Designing a nanobody against a YggL family protein

Target, a YggL family protein from unclassified Caballeronia: MAKNYNRRQRKKLHLGEFQELVFRARAQLVQALDAEQIDILIDTFLEECVEANGMLVCGGINEDGLAFCVQSERLRGSATDSQREIMRQWLEGRPEFIDIEISALMDGWYGYPDD

Starting nanobody, numbered sequentially along the chain: EVQLVESGGGLVQPGGSLRLSCVGSGRISSSNSLGWYRQAPGQEPEFLARIYVQNFIYYADSVKGRFTISRDLAKSTVYLQMDYLKPEDTAVYYCNAASRGRRDEAWGQGTQVTVSS

The predicted pose of the binder on its target:
């Protein structure tokens, strides 16, 4: 069953050593925040948690909570378990969030089956 | 200094759509976030949506599912797609560019959107 891809093929297909791992995160807001409070919270989140620790995020927030996918800021890099722990600790350290969920690392191009 | 110019406003029927554009002079791509607000006469300004440099998006509940914010950094432009418009969406729409913590902020002069039955 194994296909023998050369290095150039693996790089183009994001396989093997060129796999790029990501993770998902979500959390709910304990209570509604007004728009200014949310803006301050997001600026702080992006600066302290995301940018300071080599992450990029895509997703959003509303009055119910936030949900997003996290990838490495490095071109072709993978997110790490250390970054997962940083994300968990940052969210848990904020009083605004509850029900924090951080997924396992998964393939960012081909995904994993997800329940 | 960033200067912002909105366009795309106008008169539209209830249920219709409009796409607002906001073009920035200077380095709009260096702004931490770009947002849309609106203000009807006699009312306080209302936040609608904001997009951050990390592709993180915040929508006000009043417009969730109807409005979509997006941007094209190569064109120094932020957009607001407005669908299923209602008379209560009538307002002057402003775009905003902000640095982290809103220490440096720029506002456009606004574009009128009128939704008439």
């Amino acid at each position: 069953m194994a296909k023998n891809y050369n290095r150039r093929q693996r790089k183009k297909l994001h396989l093997g050593e060129f796999q790029e791992l990501v993770f998902r995160a979500r959390a709910q807001l304990v209570q509604a925040l007004d728009a200014e409070q949310i803006d301050i919270l997001i600026d702080t989140f992006l600066e302290e948690c995301v940018e300071a620790n080599g992450m990029l995020v895509c997703g959003g927030i509303n009055e119910d909570g936030l949900a997003f996918c996290v990838q490495s800021e490095r071109l072709r890099g993978s997110a790490t378990d250390s970054q997962r722990e940083i994300m968990r600790q940052w969210l848990e350290g904020r009083p605004e969030f509850i029900d924090i969920e951080i997924s396992a690392l998964m393939d960012g191009w081909y995904g994993y089956p997800d329940d | 200094e960033v200067q912002l110019v909105e366009s795309g406003g106008g008169l539209v029927q209830p249920g219709g759509s409009l796409r607002l554009s906001c073009v920035g002079s200077g380095r709009i791509s260096s702004s931490n976030s770009l947002g849309w607000y609106r203000q009807a006469p006699g009312q306080e300004p209302e936040f609608l949506a904001r997009i951050y440099v990390q592709n993180f998006i915040y929508y006000a509940d009043s417009v969730k599912g109807r409005f979509t914010i997006s941007r094209d950094l190569a064109k120094s432009t932020v957009y607001l797609q407005m669908d299923y418009l209602k008379p209560e969406d009538t307002a002057v729409y402003y775009c905003n560019a902000a640095s982290r913590g809103r220490r440096d902020e720029a506002w456009g002069q606004g574009t009128q959107v009128t939704v008439s039955s």

All structures and binding outcomes here are computational predictions, and none has been measured.

1. What does N55M do in the nanobody's CDR2? It is computed to be favorable, and this design becomes the current lead. Asn55 only brushes the target's Cys58 and Gly59, and methionine extends that light touch to Val57. Elsewhere, the binder's Arg100 gains a salt bridge to target Asp43 and leaves Glu47, while the binder's Asn32 loses its hydrogen bond to Asp43. These small shifts do not clearly explain the gain.

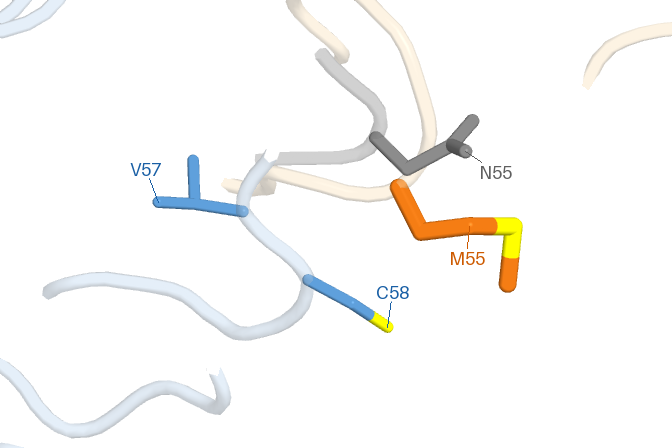
N55M beside target Val57 and Cys58, with the old side chain gray, the new one orange and target residues blue. The close-ups each come from a single predicted structure, whose polar contacts are dashed; the text follows the consensus of the predictions, so the two can differ.

2. How does Y52D, also in CDR2, compare with the current lead? It is computed to be strongly unfavorable and is dropped. Tyr52 hydrogen-bonds to the target's Asp39 and lies against Asp39, Ile42 and Leu46 along a helix. The variant cannot be placed reliably, but aspartate would presumably forfeit the ring's hydrophobic cover and bring a negative charge to an acidic surface.

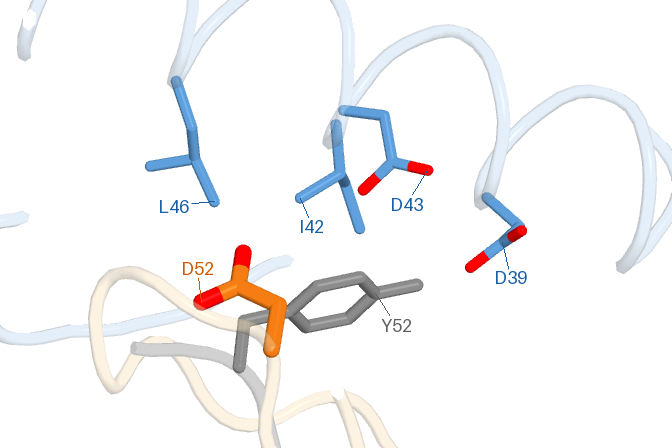
Y52D overlaid on the earlier pose, with target Asp39, Ile42, Asp43 and Leu46.

3. What happens with G101L in CDR3? Predicted binding is essentially unchanged, so the current lead stays. Gly101 hydrogen-bonds through its backbone to the target's Asp43. Leucine keeps that bond and rests against the same residue, so there appears to be room for a side chain here.

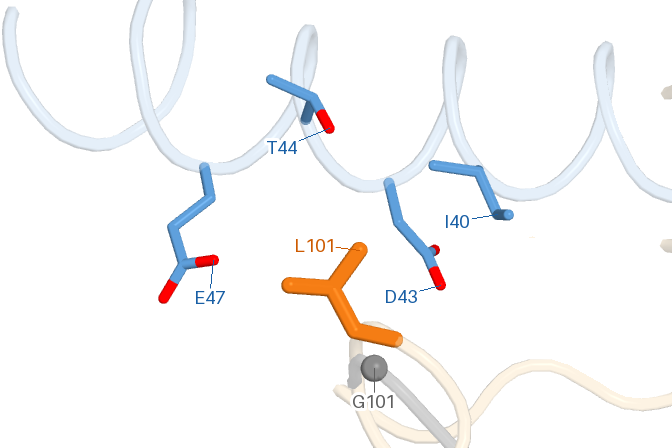
G101L with target Ile40, Asp43, Thr44 and Glu47.

4. What is the effect of Y58W in CDR2? The edit is computed to be unfavorable and is not kept. Tyr58 sits against the target's Ala35, Ile38, Ile42 and Ile61. Tryptophan retains these and reaches Asp39, but the binder's framework residue Phe47 loses contact with Ala35. The larger ring may fit this hydrophobic patch less well despite touching more of the target.

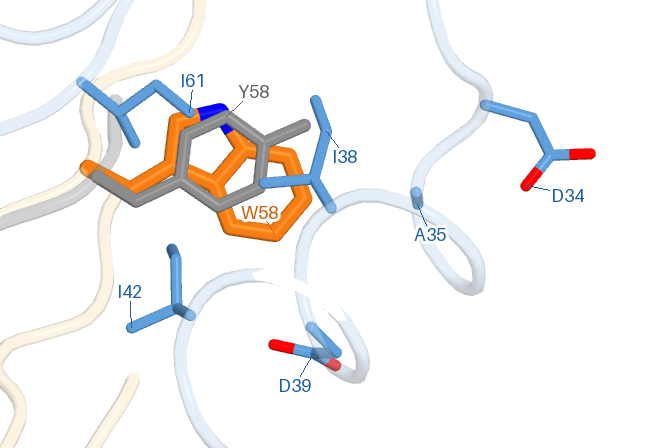
Y58W with target Ala35, Ile38, Asp39, Ile42 and Ile61.

5. How does G101F fare? This design is computed to be favorable and takes over as the current lead. Phenylalanine preserves glycine's backbone hydrogen bond to the target's Asp43 and lays its ring across Asp43, Thr44 and Glu47. A broad, flat side chain probably covers this stretch of helix more usefully than leucine did.

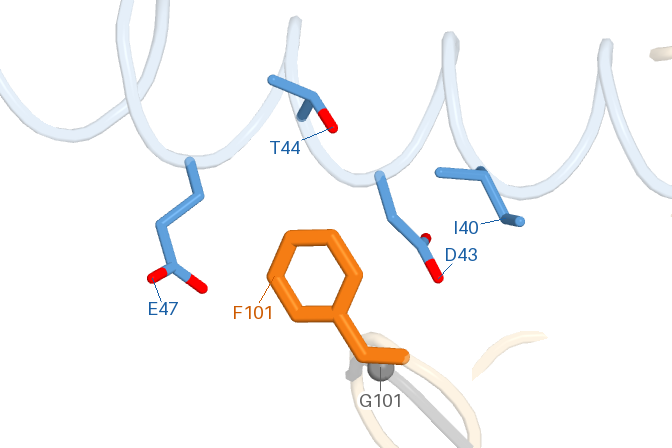
G101F with target Ile40, Asp43, Thr44 and Glu47.

6. What follows from Y58I? The computed effect is strongly unfavorable, and Tyr58 stays. In the current lead, tyrosine touches the target's Ala35, Ile38, Ile42, Ile61 and Asn62, whereas isoleucine reaches only Ile38 and Ile61. The binder's Asn32 and Gln54 gain contacts, but its Arg50 loses a salt bridge to target Asp39, Val53 leaves target Leu46, and Met55 loses a backbone bond to target Gly59. Hydrophobicity alone seems insufficient here, with tyrosine's size and shape suiting the patch best.

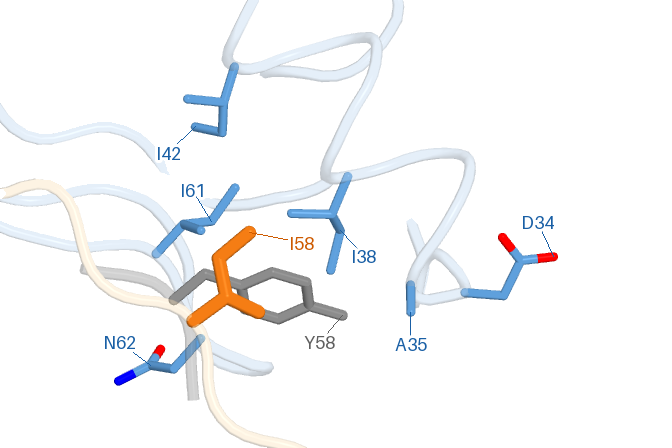
Y58I with target Ala35, Ile38, Ile42, Ile61 and Asn62.

7. Does V53T in CDR2 change anything? It is computed to be neutral and is not carried forward. Valine and threonine are similar in shape, and both lean on the target's Leu46, which may be why the hydroxyl makes little difference.

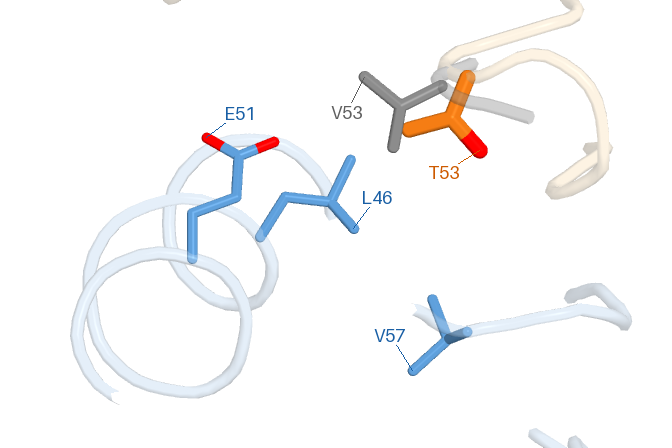
V53T with target Leu46, Glu51 and Val57.

8. What comes of pairing V53G/Q54F in CDR2? Together they are computed to be favorable, giving a new current lead. Glycine reduces valine's contact with the target's Leu46 to a graze. Gln54 only skims the target's Leu56 and Val57, while phenylalanine settles against Cys58. The ring may add useful nonpolar contact and glycine may let the loop adjust, but neither edit can be credited separately.

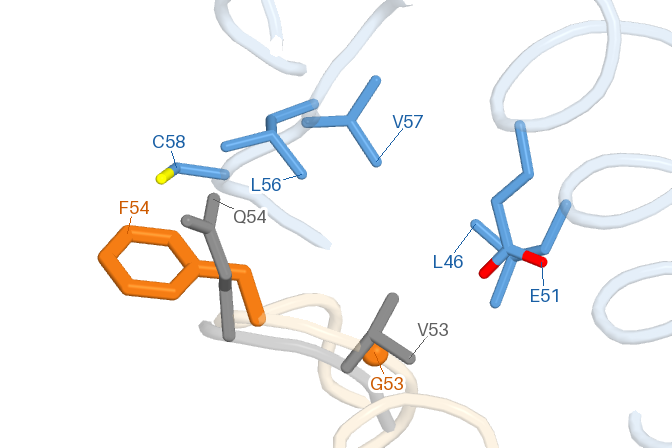
V53G/Q54F with target Leu46, Leu56, Val57 and Cys58.

9. How does the design respond to Y52N? The edit is computed to be strongly unfavorable and is discarded. Tyr52's hydrogen bond to target Asp39 and its contacts with Ile42 and Leu46 give way to an uncertain binding mode. Since asparagine is uncharged, charge alone is unlikely to explain the earlier aspartate result. Both probably lack tyrosine's reach and aromatic surface.

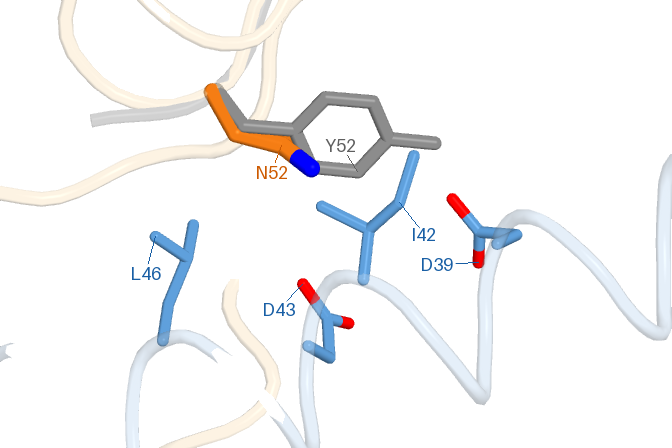
Y52N overlaid on the earlier pose, with target Asp39, Ile42, Asp43 and Leu46.

10. What about R50S/I57L, both in CDR2? This pair is computed to be highly unfavorable, leaving the current lead in place. Arg50 forms a salt bridge with the target's Asp39, and Ile57 makes backbone-to-backbone hydrogen bonds with the target's Gly59 and Ile61. No dependable complex emerges for the variant. Serine cannot form the salt bridge, whereas leucine could in principle keep the backbone bonds, so R50S is the likelier cause, though it is not tested alone.

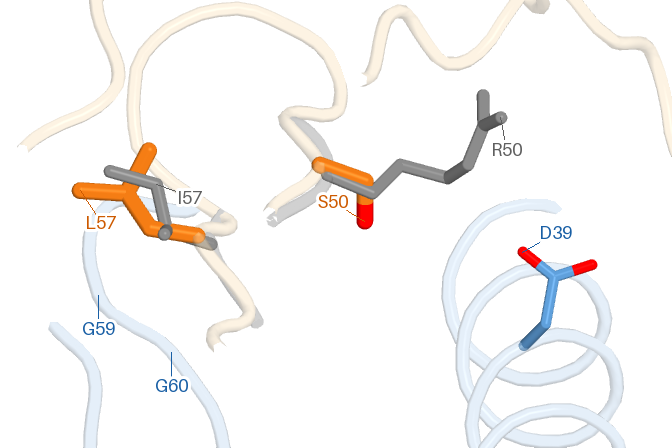
R50S/I57L overlaid on the earlier pose, with target Asp39, Gly59 and Gly60.

11. Where does Y52V/Y58G leave the design? The result is computed to be strongly unfavorable, and both tyrosines are retained. Tyr52 covers the target's Asp39, Ile42 and Leu46, and Tyr58 covers its Ala35, Ile38 and Ile61. With valine and glycine, the nanobody's placement is uncertain. Losing both rings plausibly strips away much of the hydrophobic interface, although their shares cannot be separated.

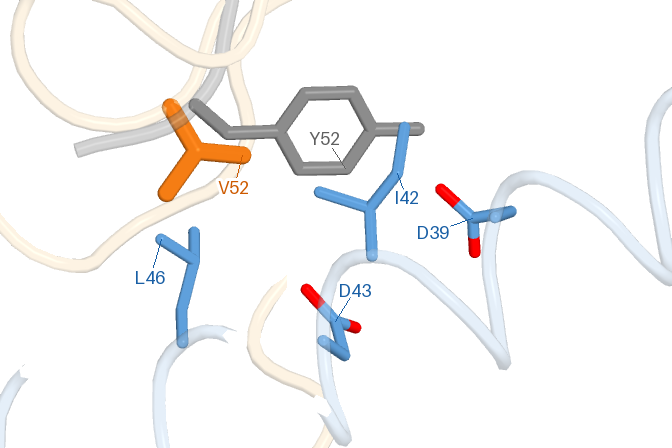
Y52V overlaid on the earlier pose, with target Asp39, Ile42, Asp43 and Leu46.

12. What does the reversal M55N do? Computed binding stays about level, and the current lead keeps Met55. Both residues now rest against the target's Cys58 and form a backbone hydrogen bond with Gly59. That bond needs no particular side chain, and methionine's earlier advantage seems to depend on the surrounding sequence.

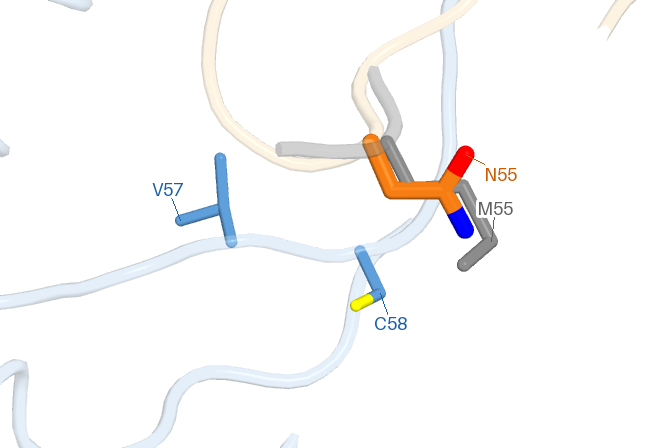
M55N with target Val57 and Cys58.

13. How does F54Y/F56E in CDR2 turn out? It is computed to be strongly unfavorable and is set aside. Phe54 touches the target's Cys58, while Phe56 nestles among the target's Ile42, Phe45, Val57, Gly59, Gly60, Ile61, Leu66 and Phe68. The variant has no trustworthy placement. Burying glutamate in this nonpolar pocket between helix and strands is probably costlier than adding a hydroxyl at position 54, but the edits are not separated.

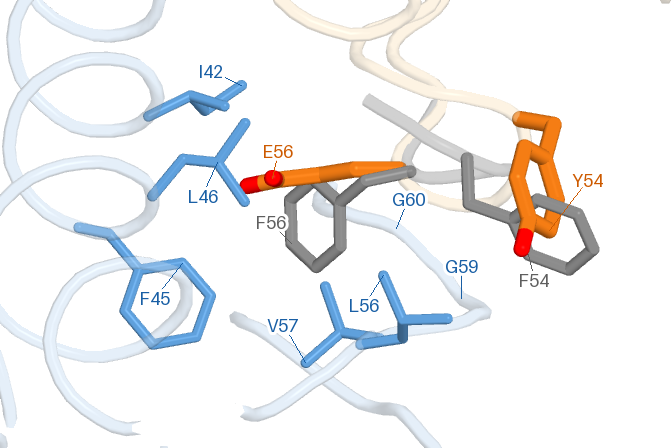
F54Y/F56E overlaid on the earlier pose, with target Ile42, Phe45, Val57, Gly59 and Gly60.

14. What is the consequence of R100N in CDR3? The change is computed to be unfavorable, so arginine remains. Arg100 lies against the target's Asp43 and forms salt bridges with Asp43 and Glu51. Asparagine makes only glancing contact with Asp43 and Glu47, suggesting that this acidic patch rewards a long, positively charged side chain.

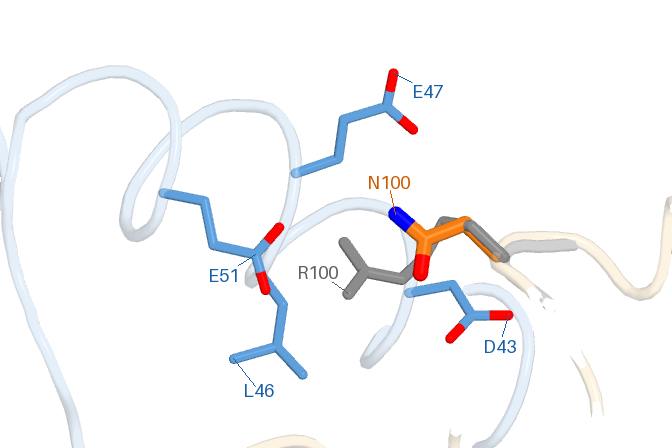
R100N with target Asp43, Leu46, Glu47 and Glu51.

15. How does F101L/R102H in CDR3 compare? The pair is computed to be roughly neutral and is not adopted. Leucine keeps the backbone bond and contact with the target's Asp43 but trades phenylalanine's Thr44 and Glu47 contacts for Ile40. Histidine replaces Arg102's salt bridge to target Asp39 with a hydrogen bond. The binder's Phe54 also leaves target Cys58. New contacts may compensate: binder Arg103 forms a salt bridge with target Glu47, while binder Tyr58 and Arg100 reach target Ile42 and Leu46, respectively.

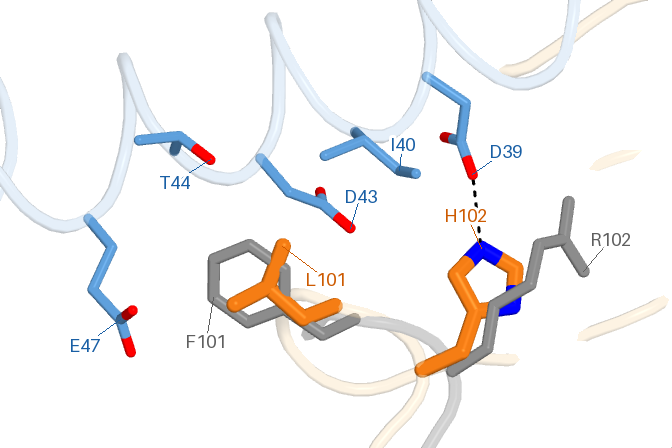
F101L/R102H with target Asp39, Ile40, Asp43, Thr44 and Glu47.

16. What does G53L bring? It is computed to be strongly unfavorable, and glycine stays. Gly53 scarcely reaches the target's Leu46, whereas leucine presses against Leu46 and Glu51. Meanwhile, the binder's Arg50 and Lys64 lose their salt bridges to target Asp39 and Glu63, respectively. Valine and threonine were accommodated earlier, so leucine's greater length, perhaps combined with the neighboring Phe54, may push the loop out of position.

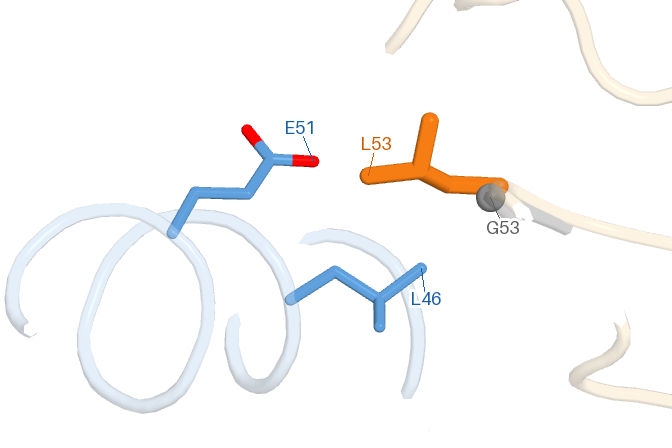
G53L with target Leu46 and Glu51.

The best design overall is design 8, which carries V53G/Q54F/N55M/G101F. It has a confidently modelled interface and is predicted to bind far better than the starting nanobody.

Final sequence: EVQLVESGGGLVQPGGSLRLSCVGSGRISSSNSLGWYRQAPGQEPEFLARIYGFMFIYYADSVKGRFTISRDLAKSTVYLQMDYLKPEDTAVYYCNAASRFRRDEAWGQGTQVTVSS

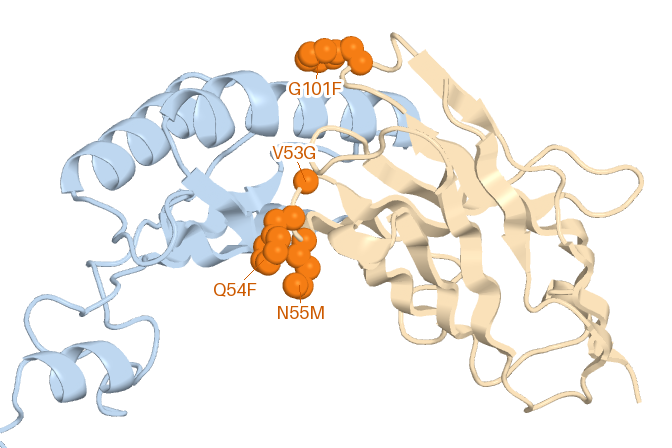
The final complex, with the target pale blue, the binder pale orange and side chains that differ from the start shown as orange spheres.

The predictions favor a binder that combines an aromatic CDR2 with positive charges facing the target's acidic helix. Binder Phe56 fills the hydrophobic pocket, Tyr52 spans target Asp39, Ile42 and Leu46, and Tyr58 covers target Ala35, Ile38 and Ile61. The backbones of binder residues 55 and 57 hydrogen-bond to the target around Gly59 and Ile61. Binder Arg50 and Arg102 pair with target Asp39, and Arg100 with target Asp43 and Glu51.

At the edges, the predictions favor phenylalanine at binder position 101 and, as a pair, Gly53 with Phe54. Position 55 accepts methionine or asparagine in the final setting, and Leu101 with His102 is tolerated. The models argue against shrinking Tyr52, replacing Tyr58 with either a smaller or a larger residue, putting leucine at 53, or giving up Arg100's charge and reach. On the evidence of paired edits only, they also discourage removing Arg50 or placing an acidic residue at 56.